Designing a minibinder for an Immunity protein 35 domain

The target is an Immunity protein 35 domain-containing protein from Flavobacteriales.

Target sequence: MMITKEEAYHKIKSYLDKNINYSSIDSVDKIALTLKDEMAYPIAYGKYKGEKINYYAISYGEIWGMEERSMGILIHAKSGEILYIITPHGYLDIDEEE

Starting binder sequence: QEGRREAILATLQRIEIMVKSGKRETAEERETFRKRLRKAIAEAKENGALPELRKLAEELRARRDPDEEEAVRELERLIAEAEQ

A model of the two together, with the target as the first chain:
């Protein structure tokens, strides 16, 4: 079964609070579920590259120089595994902390 | 090269996430959205990816999600601005 939107948000927020110096994060009501059947093309990066999966994603901001830039972060909707971060320069891997 | 293609795909996905986040209810949220979206579209333009972004906008419009309608309309408007 899929994790809830609130569970997905909590996992993402916890990771960002611990690991990222973000300037803002969109509210929980802005987290979006994408179903694999809705995907026109598969996941583009990381462990699931080439696959269609159900995932949640949300935007957050970072200050780069004088302006805030938008980032994205994806989480697997079933396992709750955070997949990767998307920046203006490409993709960032997630440290799986033990 | 692979790095440029990766940057294009990343930019398109960030735009998709912003649009799929649904309805913005305050003027401040809408202005933040517009500013972020304009920058991401400029990134796509710098990489020669406005045609790919047009295709993404068409796919998002085809979802017909009422909560995304305003965001898709704004995306289309800002793409047109970038093409001028």
């Amino acid at each position: 079964m899929m994790i809830t939107k609130e569970e997905a948000y909590h996992k993402i927020k916890s990771y960002l609070d611990k690991n990222i110096n973000y300037s803002s994060i969109d509210s929980v009501d802005k987290i979006a579920l994408t179903l694999k059947d809705e995907m026109a093309y598969p996941i583009a990066y990381g462990k699931y590259k080439g696959e269609k999966i159900n995932y949640y994603a949300i935007s957050y901001g970072e200050i780069w120089g004088m302006e805030e830039r938008s980032m994205g972060i994806l989480i697997h909707a079933k396992s709750g595994e955070i997949l990767y971060i998307i920046t203006p320069h490409g993709y960032l891997d997630i440290d799986e902390e033990e | 090269q692979e790095g440029r293609r990766e940057a294009i795909l990343a930019t398109l996905q960030r735009i998709e996430i912003m649009v799929k986040s649904g309805k913005r209810e305050t003027a401040e949220e809408r202005e933040t959205f517009r500013k972020r979206l304009r920058k991401a579209i400029a990134e796509a333009k710098e990489n020669g990816a406005l045609p790919e972004l047009r295709k993404l906008a068409e796919e998002l419009r085809a979802r017909r999600d009422p909560d995304e309608e305003e965001a898709v309309r704004e995306l289309e408007r800002l793409i047109a601005e970038a093409e001028q």

All structures and changes in binding described here are a computational model's predictions rather than experimental observations.

What happens if the binder receives K20Y and L56R? Its K20, on helix 1, hydrogen bonds to target T34, while its L56, on helix 3, has no lasting target contact. The result scores below the starting design. The tyrosine only grazes target A32 and T34, and the arginine grazes target A40, so a hydrogen bond seems to have been traded for very little.

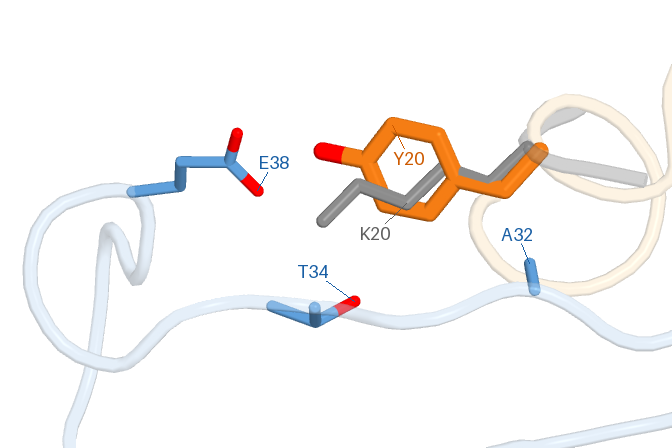
K20Y is shown with target A32, T34 and E38, with the old side chain gray, the new one orange and target residues blue. Each close-up shows one of several predicted models, with close polar atoms joined by dashes; the text goes by what most predictions agree on, which may be fewer bonds.

How does helix 1 respond to Q13L, I17F, M18S and K20S? Binder Q13 hydrogen bonds to target Y84 and rests on L74 and I86. The isoleucine covers target strand residues A57 to S59, the methionine meets S70, and the lysine bonds to T34. By the model, this variant is far less likely to bind than the start. No reliable complex emerges; removing polar groups while enlarging the isoleucine may spoil the fit.

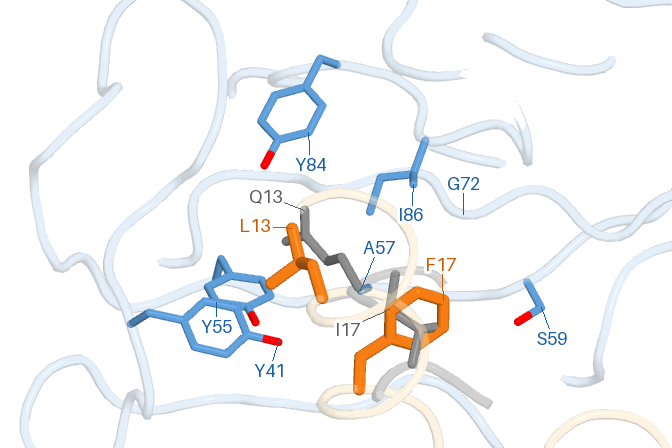
I17F and Q13L are shown with target A57, S59, Y84 and I86.

What about I17L and K20E, at the positions facing target A57 to S59 and T34? The pair is predicted to be very harmful. Both new residues keep those contacts, but binder R36 loses target S24 and E68, and binder R63 loses its salt bridge to target E38. A new negative charge near E38 may be unfavorable, although the leucine could also contribute.

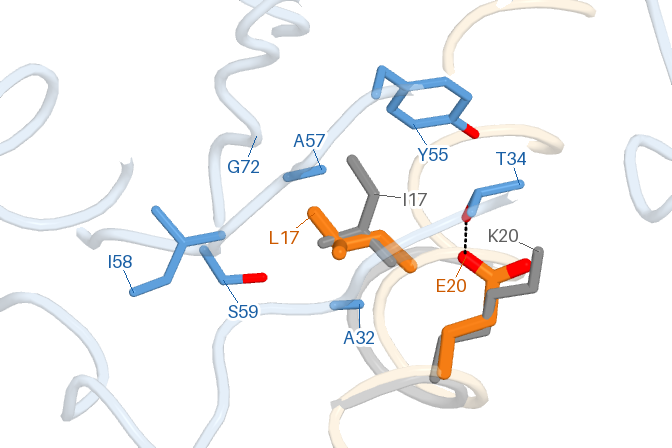
I17L and K20E appear beside target T34, A57, I58 and S59.

Where do M18S and R36Y lead? Both original residues lie against target S70, and the arginine, on helix 2, also hydrogen bonds to target S24 and pairs with D26 and E68. They yield a poorer predicted binder than the start. Tyrosine keeps only the S70 packing, and the new serine just brushes target S59. A neutral ring probably serves this acidic patch less well.

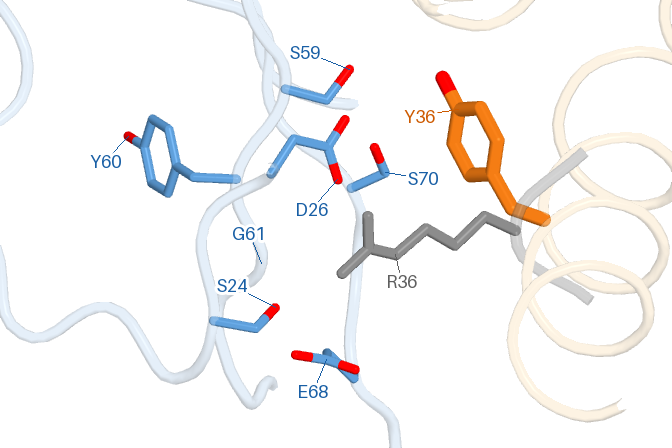
R36Y is drawn with target S24, D26, E68 and S70.

What follows from L9M, K20L, S21F and E59D? Binder S21, in the loop after helix 1, hydrogen bonds to the backbone of target K30, and the lysine bonds to target T34. The original leucine skims target A44 and Y91, and the glutamate skims A40. This trial scores far below the start. The model cannot place the binder confidently, perhaps because hydrophobic groups replace hydrogen bond donors.

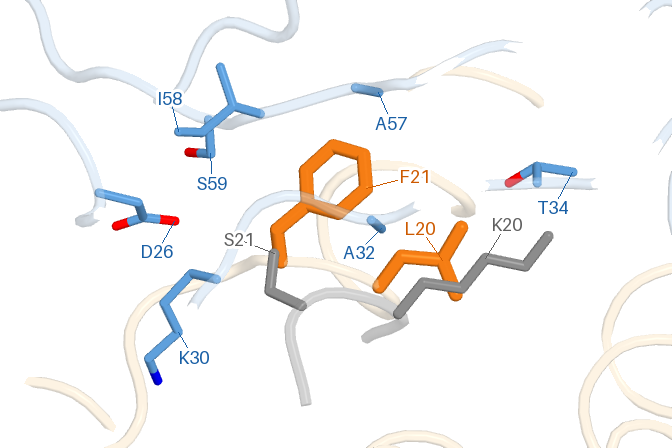
S21F and K20L are shown near target K30, A32 and T34.

How do R14Y, E16R, R36L and K39A fare together? Binder R14 bonds to the backbone of target S70 and lies along I86 to P88, while binder E16 grazes target Y55. On helix 2, binder R36 pairs with target D26 and E68, and binder K39 with target E67. The combination is predicted to be strongly deleterious. Tyrosine preserves the contacts at position 14, but the binder shifts and those helix 2 salt bridges vanish, a plausible source of the cost.

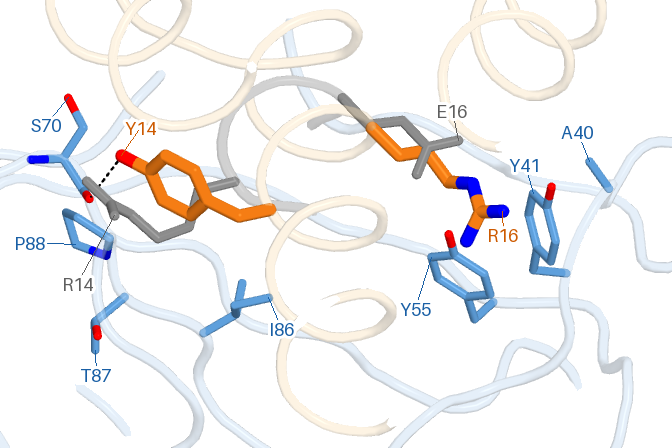
R14Y and E16R appear with target Y41, Y55, S70 and I86.

What if R14E reverses the charge beside target S70 and I86, while E43L replaces the helix 2 partner of target R69? The design is less likely to bind than the start, by the model. The new glutamate hardly reaches S70 and I86, and leucine merely brushes target P88. Losing the R69 salt bridge may matter, but the two edits cannot be separated.

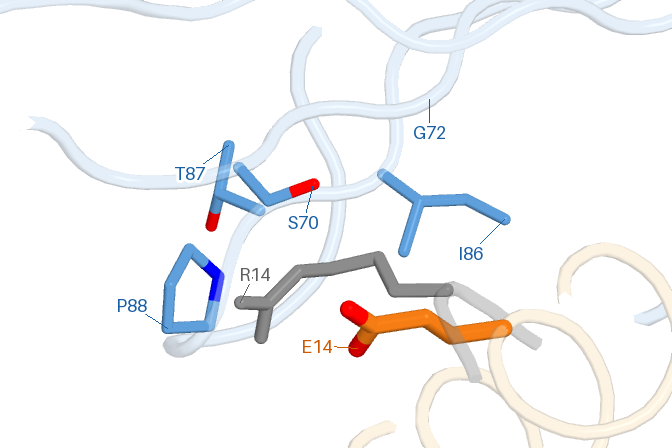
R14E is shown beside target S70, I86, T87 and P88.

What do L9D, F33Q, K39Q and E69A do? Binder L9 skims target A44 and Y91, binder K39 pairs with target E67, and the other two make no consistent contact. The set is predicted to be beneficial, and all four edits carry forward into the best design so far. Binder Q39 only grazes target E67 to R69, and D9 grazes target Y91, while the binder's loop residue R24 now pairs with target D26 and leans on K30. That loop contact may help, though no single edit can take the credit.

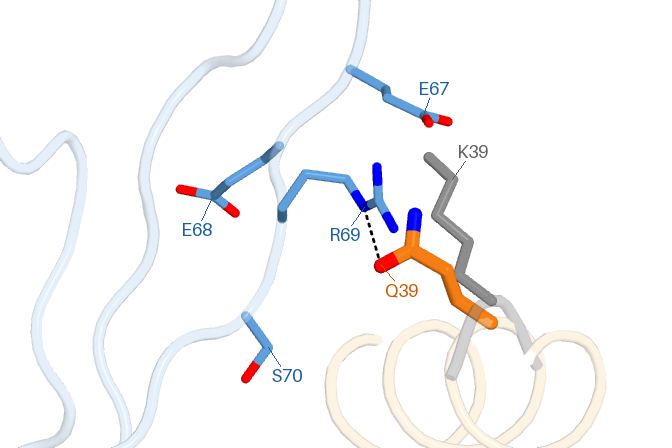
K39Q is drawn with target E67, E68 and R69.

On this new background, what comes of G22A, E25L, R36K and A62K? Binder R36 now pairs with target D26 and rests on S70, binder E25 brushes target K30, and the others have no regular partner. The variant scores below the best design so far. Lysine 36 pairs with target E68 instead, and binder R24 also lets go of target D26. Positive charge alone may be insufficient without arginine's reach and shape.

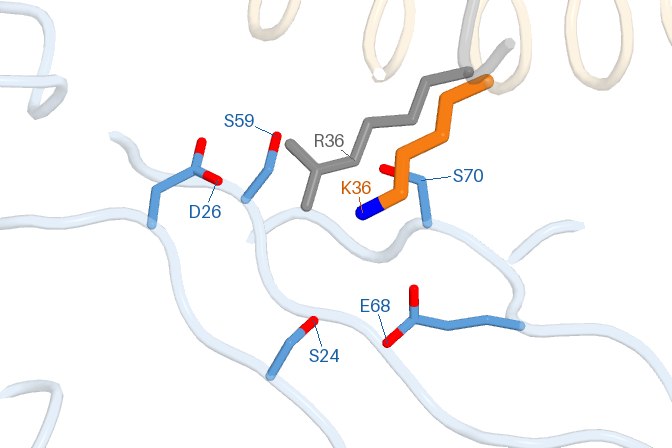
R36K appears with target D26, E68 and S70.

How about E29R and R36L, which replace the helix 2 salt bridge partners of target K30 and D26, respectively? This is a much poorer predicted binder. The new arginine takes over D26, and leucine settles against target E68 to S70, but the K30 salt bridge is gone and the binder's loop loses contacts. Reaching D26 from another position apparently does not compensate.

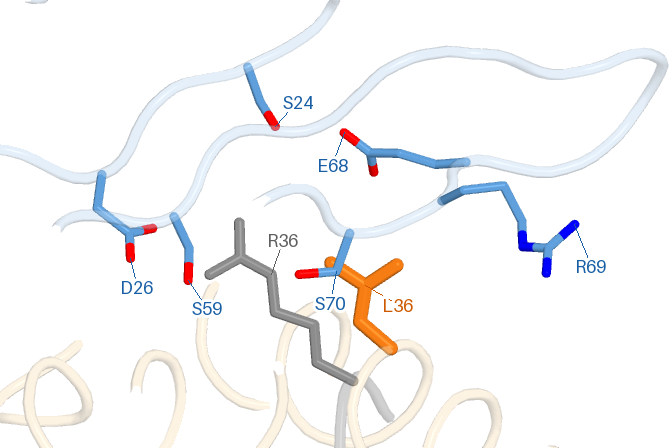
R36L is shown with target D26, E68, R69 and S70.

What is the effect of D9P, M18F, R36K and Q39K? Binder R36 holds target D26, while the aspartate lightly touches target Y91, the methionine S59 and S70, and the glutamine E67 to R69. The edits are predicted to be very harmful. Phenylalanine meets target S70 and lysine 39 regains target E67, but lysine 36 scarcely reaches D26. Proline, lacking a backbone NH, may also distort helix 1.

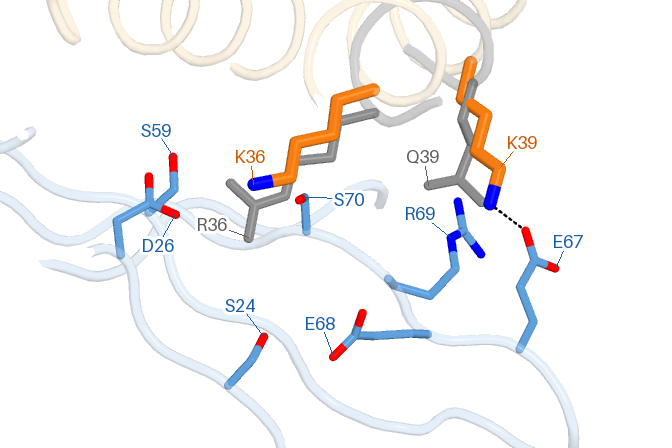
R36K and Q39K are drawn near target D26, E67 and S70.

What changes with R14K, at the contact with target S70 and I86 to P88, and E16R, at a glancing contact with target Y55? The pair is predicted to be neutral and is not carried forward. Lysine keeps the bond to the S70 backbone and lies against target M71 and I86, while the new arginine skims target A40 and Y41. Position 14 seems not to require arginine.

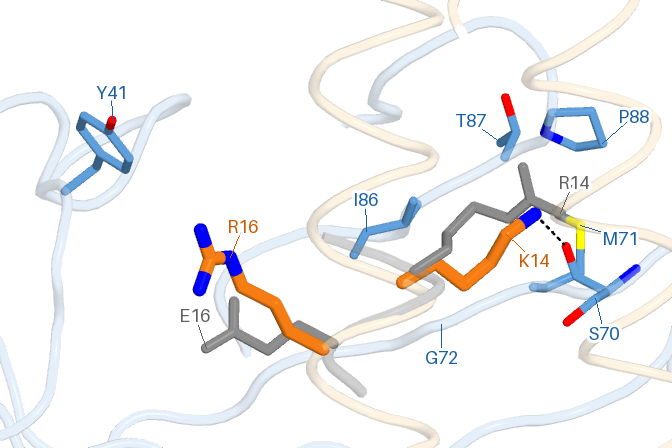
R14K and E16R appear beside target Y41, S70, M71 and I86.

How does the model judge Q13M, S21T, K23Y and Q39K? Binder Q13 bonds to target Y84, binder S21 and the backbone of K23 bond to target K30, and binder Q39 grazes target E67 to R69. The result scores far below the best design so far. Methionine still rests on target I86 and the E67 salt bridge returns, but those hydrogen bonds all disappear, which probably outweighs the gain.

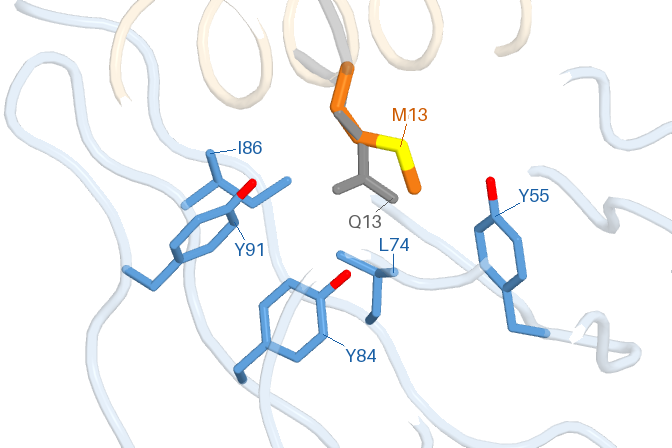
Q13M is shown among target Y55, Y84 and I86.

And Q13Y with E43I, replacing the partners of target Y84 and R69? These edits are predicted to be deleterious. Tyrosine turns to target A44 and the backbone of P42, while isoleucine sits against target P88. The ring may be too large for the glutamine's site, and a hydrocarbon side chain cannot replace a salt bridge.

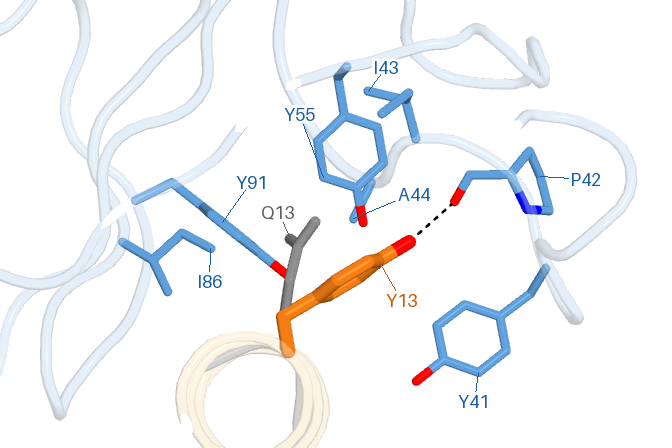
Q13Y is drawn with target P42, A44, Y55 and I86.

What results from Q1N and R14S? The binder's first residue has no stable contact, whereas its R14 bonds to the target S70 backbone and covers I86 to P88. This is a better predicted binder, and both edits join the best design so far. Serine only brushes target I86, but binder Q13 and I17 now engage target Y55, and binder D9 meets target A44. Binder K20 and S21 give up their hydrogen bonds to target T34 and K30. A small side chain may let helix 1 settle more favorably, although R14S is not tested alone.

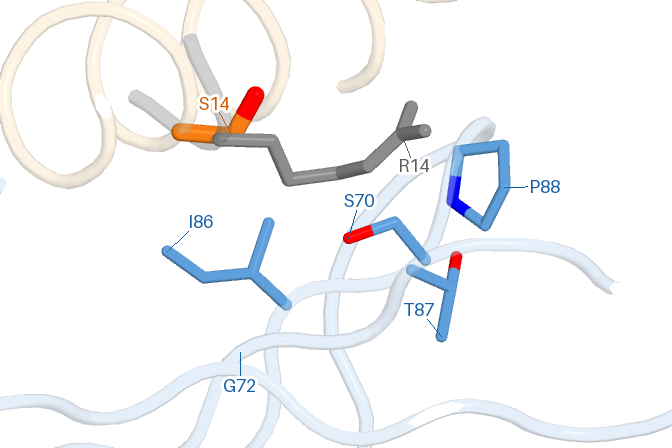
R14S appears with target S70, I86, T87 and P88.

What happens with A7T, A10D, S21T and R36L? Binder A7 rests on target H89, and binder A10 on target G90 and Y91. The serine now only skims the target around K30, and the arginine holds target D26. By the model, the variant is far less likely to bind. It has no dependable bound structure, but crowding a charge into the alanine's close contact while removing the D26 partner could explain the result.

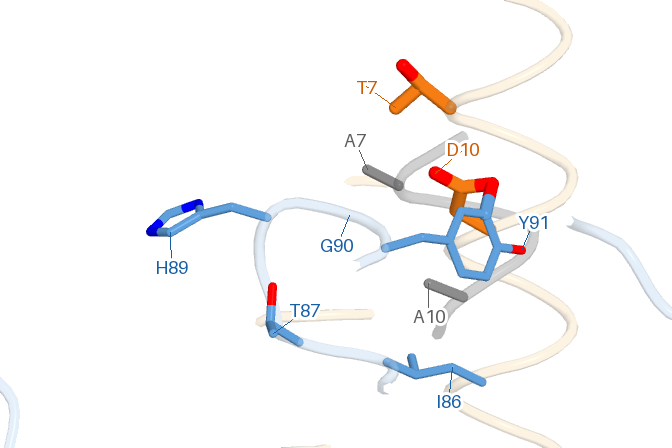
A10D and A7T are shown beside target H89, G90 and Y91.

What of A7S, next to target H89, and K23Y, where the binder's backbone bonds to target K30? The pair scores below the best design so far. Serine keeps the H89 contact, but tyrosine finds no steady partner, and binder E43 loses its salt bridge to target R69. Those lost polar contacts are a likely cause.

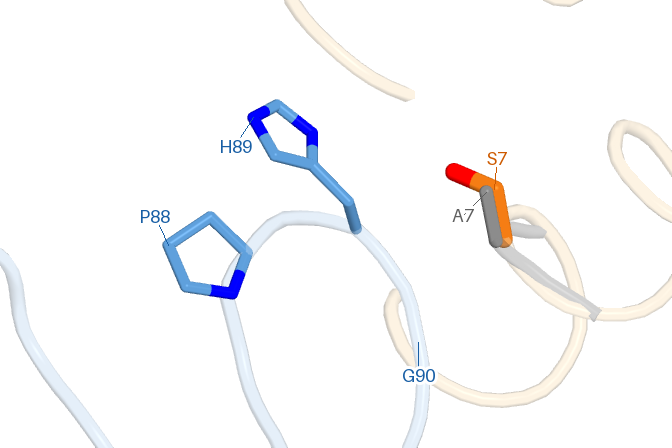
A7S is drawn with target P88, H89 and G90.

How do A10S, S21F, R24M and E43L compare? Binder A10 sits on target G90 and Y91, binder S21 and R24 lie by target K30, and binder E43 engages target R69 and H89. Together they are predicted to be strongly deleterious. The new serine bonds to the backbone of target T87 and G90, and phenylalanine meets target A32, A57 and I58. However, methionine hardly reaches K30, leucine contacts only target P88, and binder Q13 loses target Y55. The added contacts seem worth less than those surrendered.

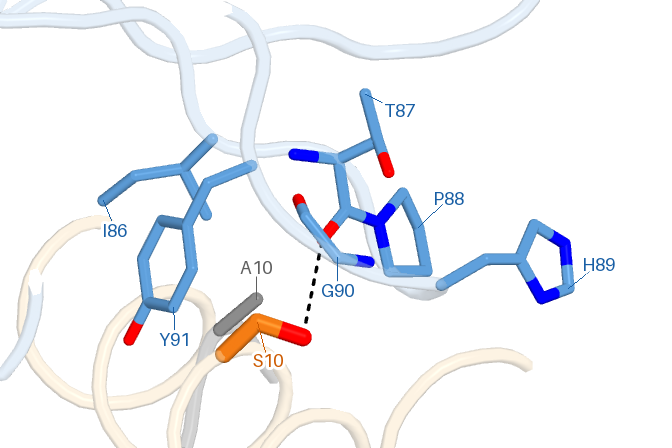
A10S appears near target T87, G90 and Y91.

What do R36Q and R63K bring? Binder R36 pairs with target D26 and rests on S70, while binder R63, on helix 3, bonds to the backbone of target E38. The design scores far below the best design so far. Glutamine retains only S70, lysine just grazes E38, and binder I17 slips off target Y55 and L74. The arginines may help hold the binder in position.

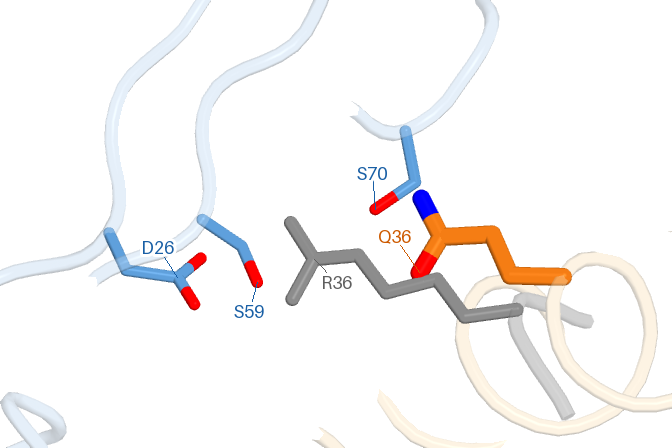
R36Q is shown with target D26, S59 and S70.

The overall best design carries Q1N, L9D, R14S, F33Q, K39Q and E69A, and it is a far better predicted binder than the start.

Its sequence is: NEGRREAIDATLQSIEIMVKSGKRETAEERETQRKRLRQAIAEAKENGALPELRKLAEELRARRDPDEAEAVRELERLIAEAEQ

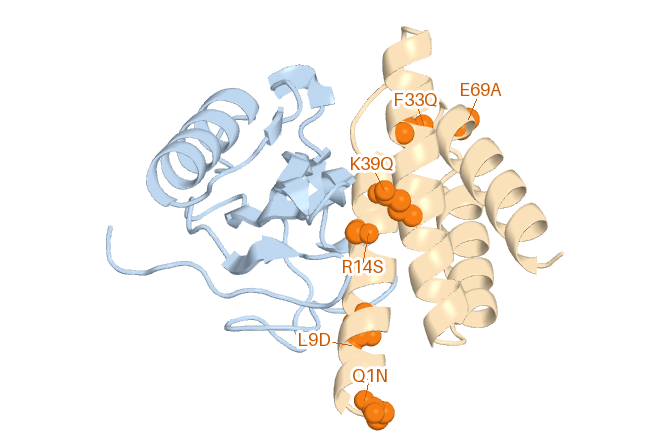
The final complex is shown with the target pale blue, the binder pale orange and side chains that differ from the start as orange spheres.

So what does this target want? Every trial combines edits, so preferences at single positions remain inferences. Along binder helix 1, the predictions favor small residues at 7 and 10 against target H89 to Y91, and glutamine at 13 to hydrogen bond with target Y55 and Y84. They also favor a small serine at 14 and a branched hydrophobic isoleucine at 17 against target Y55, A57 and L74.

Around that center, the predictions favor complementary charges: binder K20 with target E38, binder E29 with target K30, binder R36 with target D26, and binder E43 with target R69. The binder's K23 and R24 hold its loop against target K30, and its R63 reaches the backbone of target E38. A salt bridge to target E67 appears dispensable.

The predictions argue against aromatic replacements at binder positions 13, 17, 18, 20, 21 and 23, proline within helix 1, and acidic residues at 10 or 20. Most consistently, they argue against replacing binder R36 or E43, since every variant that does so scores lower, even when it adds new packing.